The target is a STAS domain-containing protein from Poribacteria bacterium.

Target sequence: MRGIPIEEGKVRANSQISIRHEGDIAIFDITGYLTDASESTLTEAYAEDAVQGAGKLLLNFERRSFITSSGFGEIIKLLWRIRDRGQVLRVAHPSNQVRNIFNTIGLSQSIGVFASEAAALEDF

Starting minibinder: MDEKLLRFLVELALKLAHMLGVNPKEVEDEIEEDIKKGIEEISPDEARVRFTLKDKDGNPKPVVLDLFWSEEVKEWVLKDN

In silico complex, binder last:
């Protein structure tokens, strides 16, 4: 049986979070639907020892991605984890709505929001 | 009113309140009421919500979200722009 049982009101979604390492920077490339029920979640990506050991993280939305409400919850949990460990986060090419939320709640100066991966890596 | 949309919006708003330094349990009823008043169901699969959070000092933080319903994942999705 290849299908995954559907929890009430949820469907398992394909998403892909690939991790690249450039020096002390762990880069998360996000493609597809970002949810809390996908086969690949930010929580699972963050569990990698090399990610937890990195001083710097970059969350990259330049690939085509769609953020659900539960996926935004995953981003918030990531923010708490990086703060607890003293890691530095930058975000590349978030949607305008995500960018506006970050601005509204005062996170833009602490986590660095950039238009592109190249911009986010400059002097990182 | 779409109860699934309301539930996700309340959960999202409570997470944001927590990041603003506010205990979510102390503001949940107020936030849910504000979201109920702020939801505009544009069509069966498209919505906009407006609500206002307050930080721990009482400063207002307005939030506007545009959402669509995805049959593929059966969730409301932040519109990409």
């Amino acid at each position: 049986m290849r299908g995954i049982p559907i929890e009430e009101g949820k469907v398992r979604a394909n998403s892909q979070i690939s991790i690249r390492h450039e020096g002390d920077i762990a880069i998360f490339d996000i493609t597809g639907y970002l949810t809390d029920a996908s086969e690949s979640t930010l929580t699972e990506a963050y569990a990698e020892d090399a990610v937890q050991g990195a001083g710097k993280l970059l969350l990259n939305f330049e690939r085509r991605s769609f953020i659900t409400s539960s996926g935004f919850g995953e981003i918030i949990k990531l923010l708490w984890r990086i703060r607890d460990r003293g890691q530095v986060l930058r975000v590349a090419h978030p949607s305008n709505q995500v960018r506006n939320i970050f601005n509204t709640i005062g996170l833009s100066q602490s986590i660095g929001v950039f238009a592109s991966e190249a911009a986010a890596l400059e002097d990182f | 009113m779409d109860e699934k949309l309301l539930r996700f919006l309340v959960e999202l708003a409570l997470k944001l309140a927590h990041m603003l330094g506010v205990n979510p349990k102390e503001v949940e009823d107020e936030i849910e009421e504000d979201i109920k008043k702020g939801i505009e169901e544009i069509s069966p699969d498209e919505a906009r919500v407006r609500f206002t959070l307050k930080d721990k000092d009482g400063n207002p933080k307005p939030v506007v979200l545009d959402l669509f319903w995805s049959e593929e994942v059966k969730e409301w999705v932040l519109k990409d722009n």

No experiment stands behind the structures or binding outcomes here; all are computed predictions.

The first mutant, K4T, is predicted to associate with the target about as readily as its parent, the starting design. Neither lysine nor threonine makes a lasting target contact from this spot in the binder's first helix, which probably explains the indifference. Lys4 stays.

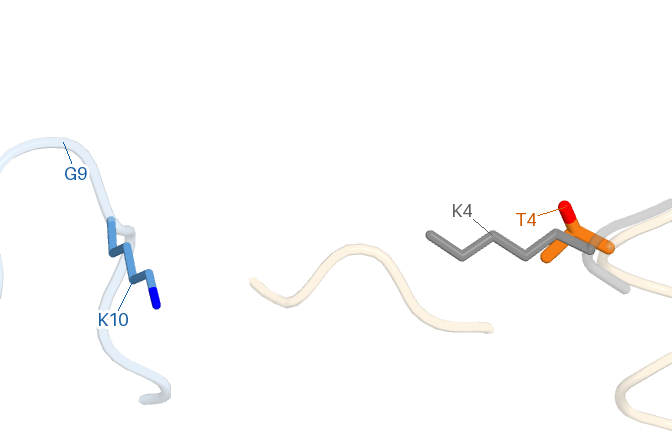
K4T near target Gly9 and Lys10, with the old side chain in gray, the new one in orange and target residues in blue. Here and below, any dashes link polar atoms that lie close in one sampled model; the text counts only contacts that most of the models share.

M19Y/S70V renders the binder less potent in the prediction. On the first helix, Met19 nestles against target Ile76, Trp80, Ile105 and Leu107; tyrosine gives up the first two and hydrogen-bonds to target Arg83. On strand 3, Val70 still meets target Tyr33 but lacks serine's hydrogen bond to it. Either loss could be responsible, and neither substitution is kept.

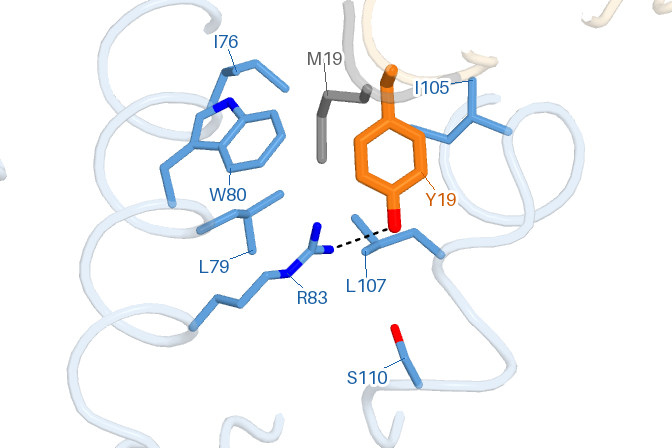
M19Y among target Ile76, Trp80, Arg83, Ile105 and Leu107.

The L16P mutant is expected to bind more weakly than the parent. Binder Leu16 reaches a hydrophobic patch formed by target Phe72, Ile101 and Ile105, whereas proline reaches only Ile105. Proline also tends to distort helices, which may be why binder Leu20 loses its own contact with that residue.

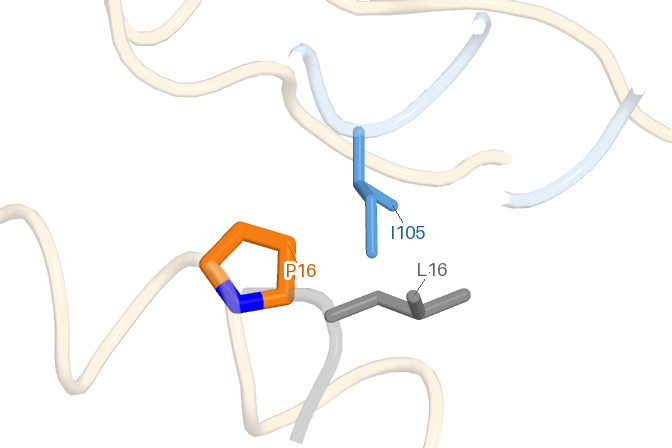
L16P beside target Ile105, with the old binder laid onto the new pose.

With L16F/L20K, the modelled binder associates less readily than the parent. Despite its size, the new Phe16 retains only target Ile105, and a helical turn away, Lys20 abandons leucine's contact with that same residue. This patch seems to suit the two leucines, though their contributions cannot be separated here.

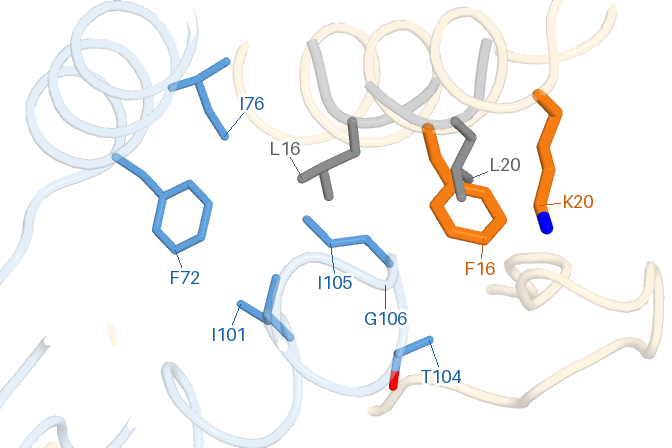
L16F/L20K with target Phe72, Ile76, Ile101 and Ile105.

K4L/K61L/V73F lowers the binder's predicted potency. Position 4 remains uninvolved, and position 61 on strand 3 still only grazes target Thr104. In the loop after that strand, Phe73 keeps valine's contact with target Tyr33 but trades target Ala13 for Thr35. Binder Ser70 loses its hydrogen bond to Tyr33, and binder Glu72 no longer rests against the ring. The bulky phenylalanine may be unsettling this loop.

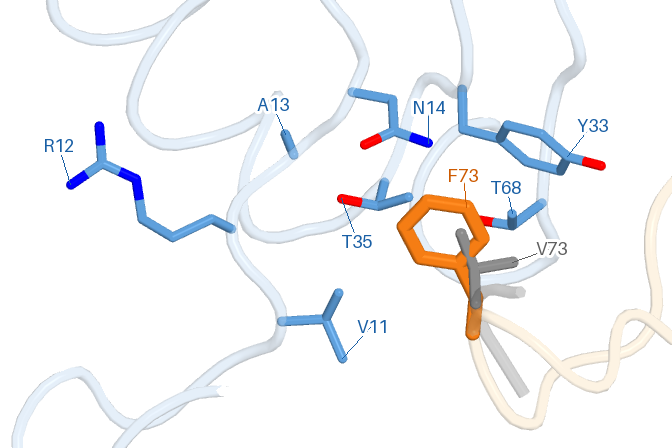
V73F near target Ala13, Tyr33 and Thr35.

The V63I/L67Y/V73I mutant is expected to show stronger binding, and it becomes the parent. On strand 3, Val63 only skimmed target Thr104, while the larger isoleucine sits against both Thr104 and Ile101. Leu67 had no steady partner, but tyrosine hydrogen-bonds to target Ser69. Ile73 preserves the loop's contacts with target Ala13 and Tyr33. The new strand contacts are plausible causes, although no substitution is tested alone and several helix contacts also shift.

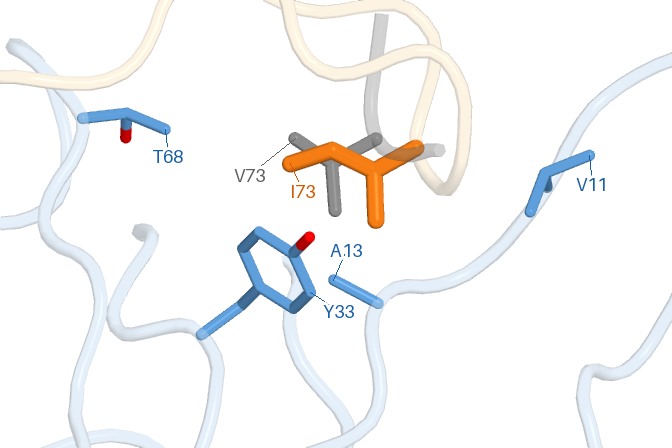
V73I with target Val11, Ala13, Tyr33 and Thr68.

The F8S mutant is computed to associate more readily than this parent, so Ser8 is carried forward. On the first helix, Phe8 lay against target Ser70, whereas serine merely brushes target Ser69. The contacts alone don't explain the gain. Perhaps a small polar side chain suits this polar edge better than a large hydrophobic ring.

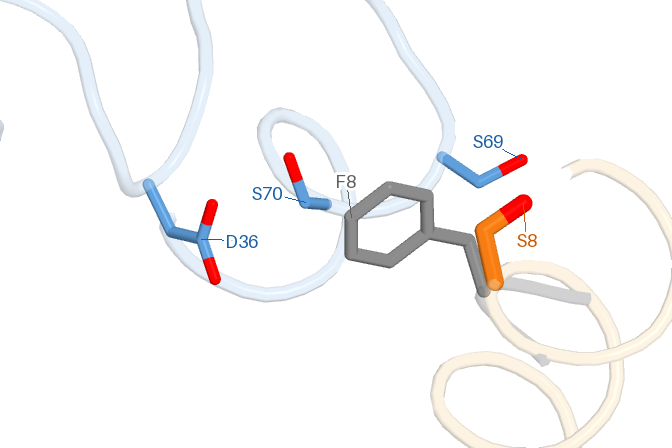
F8S beside target Asp36, Ser69 and Ser70.

L65R/D80N renders the modelled binder far less potent. Leu65 on strand 3 covers target Ile101, and arginine leaves it to hydrogen-bond with target Gln97. In the binder's tail, Asn80 swaps aspartate's glancing contacts with target Ser95 and Asn96 for a hydrogen bond to the backbone of target Ser65. The likelier cost is putting a charge where leucine met a hydrophobic surface, though the pair leaves that unproven.

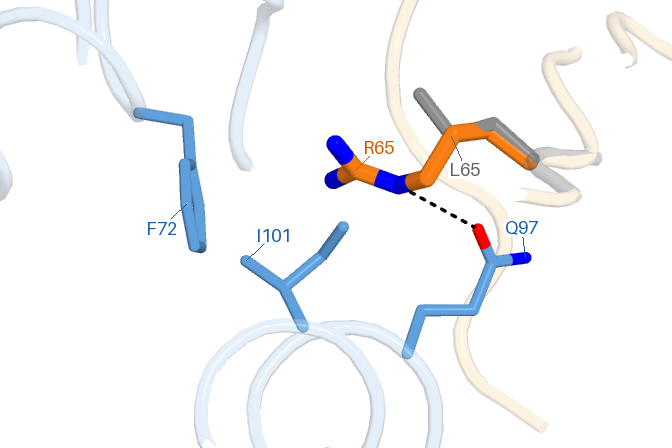
L65R with target Phe72, Gln97 and Ile101.

The I73F mutant is predicted to show weaker binding than the parent. Phenylalanine holds on to target Tyr33 but loses target Ala13, and binder Glu72 forfeits both its hydrogen bond and its packing with Tyr33. This single substitution supports what the earlier triple mutant suggested: a compact, branched side chain fits the loop better.

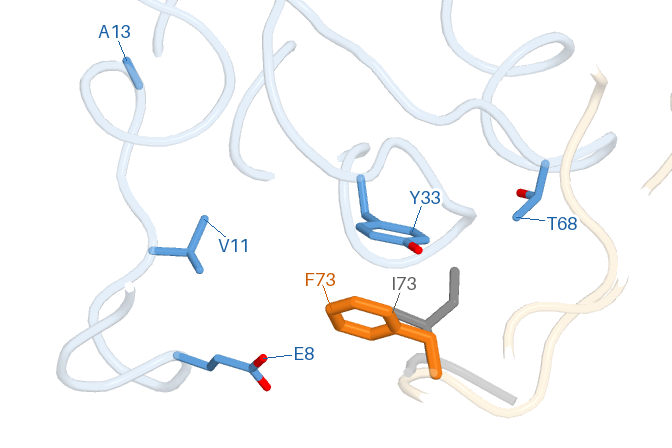
I73F near target Val11, Ala13 and Tyr33.

With E75D/D80L, the binder is expected to associate about as readily as the parent. On strand 4, the shorter Asp75 still reaches target Thr68. Leu80 leaves the fringe of target Ser95 and Asn96 to lean on target Phe66. That added hydrophobic contact brings no evident net benefit, and the parent stands.

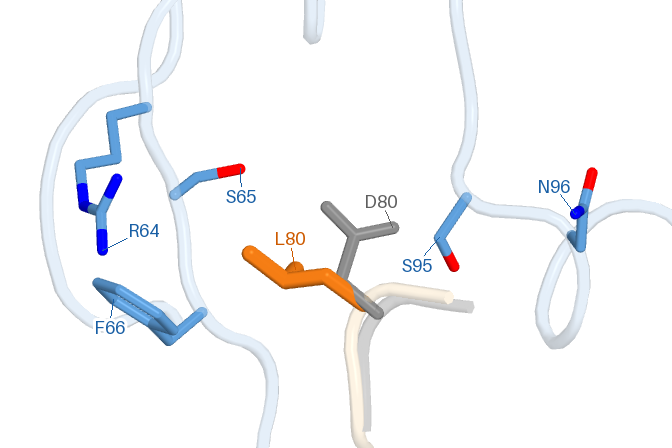
D80L among target Ser65, Phe66, Ser95 and Asn96.

K15R/H18R leaves predicted potency about where it was, and is not kept. On the first helix, Lys15 lies along target Gly73, Ile76, Lys77 and Trp80. Arginine adds a salt bridge to target Glu74 and a hydrogen bond to the Gly73 backbone, but loses Trp80 and brings its positive charge close to Lys77. These effects may cancel. Binder Arg18 meets target Trp80, as histidine did.

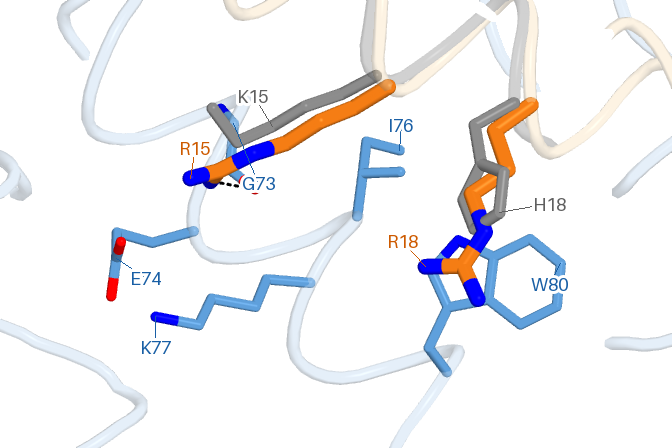
K15R/H18R with target Gly73, Glu74, Lys77 and Trp80.

The L12V/F68Y mutant is expected to bind less strongly than the parent. Helix residue Leu12 spans target Ser69 and Phe72, while the shorter valine reaches only Phe72. On strand 3, Phe68 rests against target Phe66, a contact that fades with tyrosine. Both substitutions thin the packing, so either could contribute.

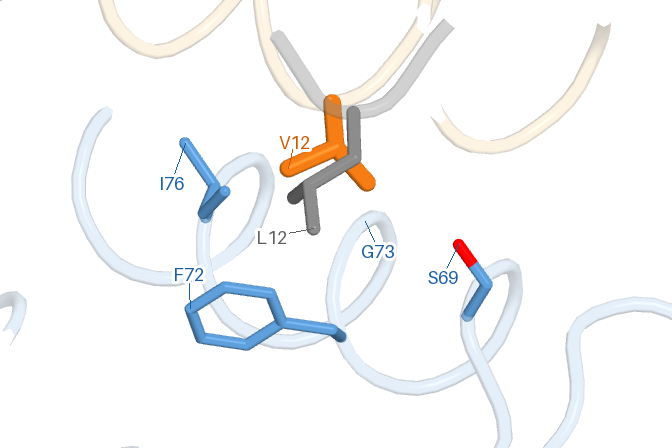
L12V beside target Ser69, Phe72, Gly73 and Ile76.

The L12A/E72N/D80T mutant associates less readily than the parent in the prediction. Ala12 also retains only target Phe72, and binder Lys15, Leu16 and Met19 lose touch with target Gly73, Ile101 and Ile76, respectively. In the loop, Asn72 lacks glutamate's hydrogen bond to target Tyr33, while Thr80 remains peripheral. Leu12 may help seat the whole helix, though the loop change could matter too.

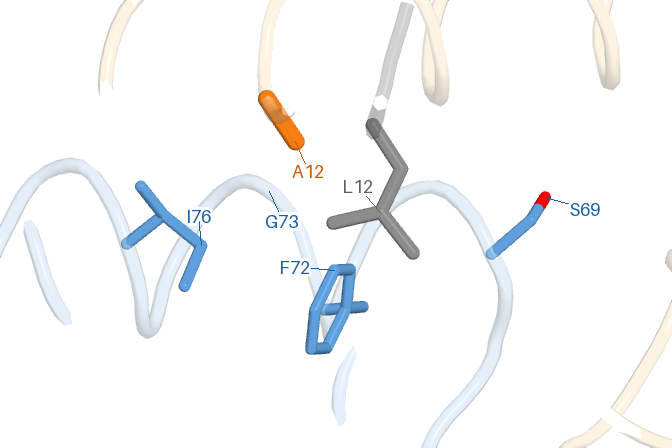
L12A with target Ser69, Phe72, Gly73 and Ile76.

S70V/E75Q/W76N renders the binder far less potent by computation, and the complex is too uncertain for its contacts to be read. In the parent, Ser70 hydrogen-bonds to target Tyr33, while on strand 4, Glu75 lies against target Thr68 and Trp76 scarcely reaches it. Tryptophan might support the binder's own fold, but that is conjecture.

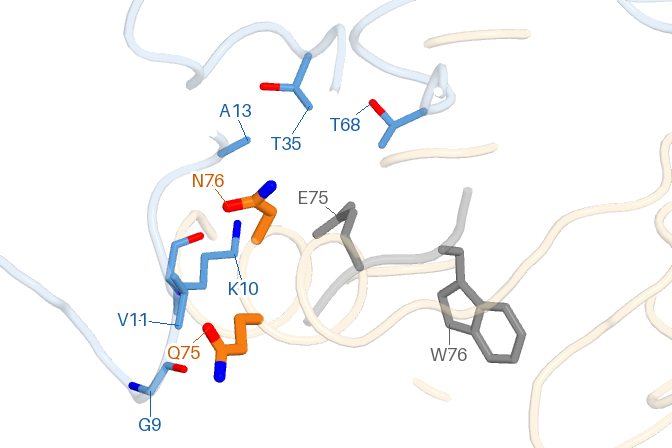
E75Q/W76N near target Val11, Thr35 and Thr68, with the mutant laid onto the parent's pose.

The L5F/L65M mutant is predicted to bind more strongly than the parent and takes its place. Leu5, early in the first helix, had no steady target contact, and phenylalanine just brushes target Ser69. Met65 preserves leucine's contact with target Ile101, and binder Asn81 now settles against target Gln97. Flexible, nonpolar methionine may fit the patch more comfortably, but these modest changes don't establish which substitution helps.

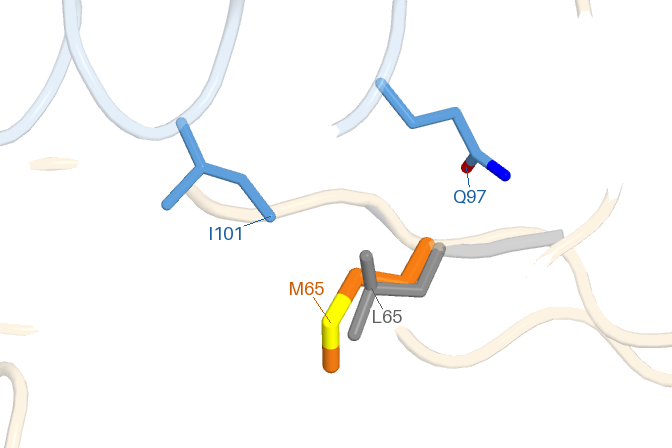
L65M beside target Gln97 and Ile101.

With H18Y/D57N/F68Y, the modelled binder associates about as readily as the new parent, which is retained. Tyr18 takes over histidine's contact with target Trp80, and loop position 57 has no steady partner either way. Tyr68 again loosens the contact with target Phe66. Its apparent tolerance here suggests that L12V was the costlier half of L12V/F68Y.

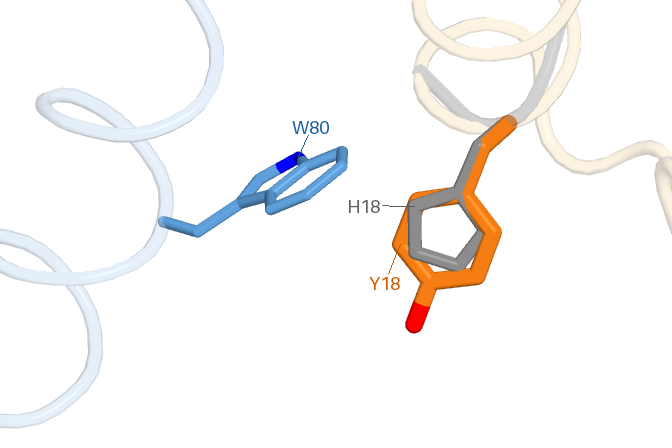
H18Y next to target Trp80.

The best design overall carries L5F/F8S/V63I/L65M/L67Y/V73I. It is predicted to bind far better than the start, with a confidently modelled interface.

Final sequence: MDEKFLRSLVELALKLAHMLGVNPKEVEDEIEEDIKKGIEEISPDEARVRFTLKDKDGNPKPIVMDYFWSEEIKEWVLKDN

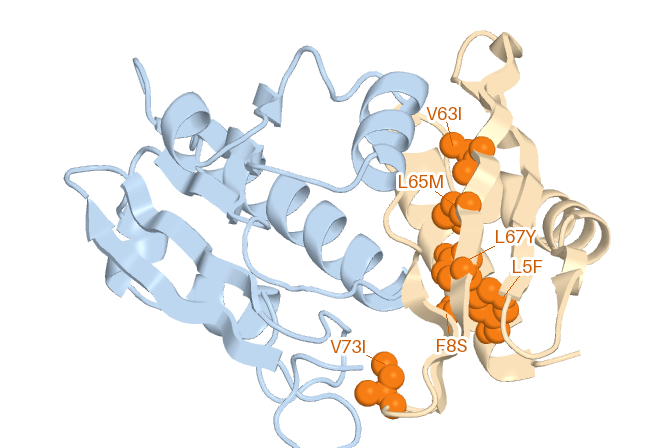
The final complex, with the target in pale blue, the binder in pale orange and side chains that differ from the start as orange spheres.

The predictions favor a binder that covers the target's hydrophobic helical face, around Phe72, Ile76, Trp80, Ile101 and Ile105, with nonaromatic, nonpolar side chains. Binder Leu12, Leu16, Met19 and Leu20 supply these from the helix, and Ile63 and Met65 from strand 3. Near target Ser69, they favor a small polar residue at binder position 8 and possibly a hydrogen-bonding tyrosine at 67. Around target Tyr33, the preferred arrangement has hydrogen bonds from binder Ser70 and Glu72, with a compact branched residue at 73 that also reaches target Ala13. The binder's backbone completes the interface, with Leu78 hydrogen-bonding to target Ile67, Asp66 and Lys79 to target Gln97, and Asn81 to target Asn96.

Binder positions 4, 18 and 57 appear tolerant of the substitutions tried. The predictions argue against proline at 16 and phenylalanine at 8 or 73 and, less directly, against shrinking Leu12, placing aromatic rings at 16 or 19, removing the Ser70 hydroxyl, or putting a positive charge at 20 or 65.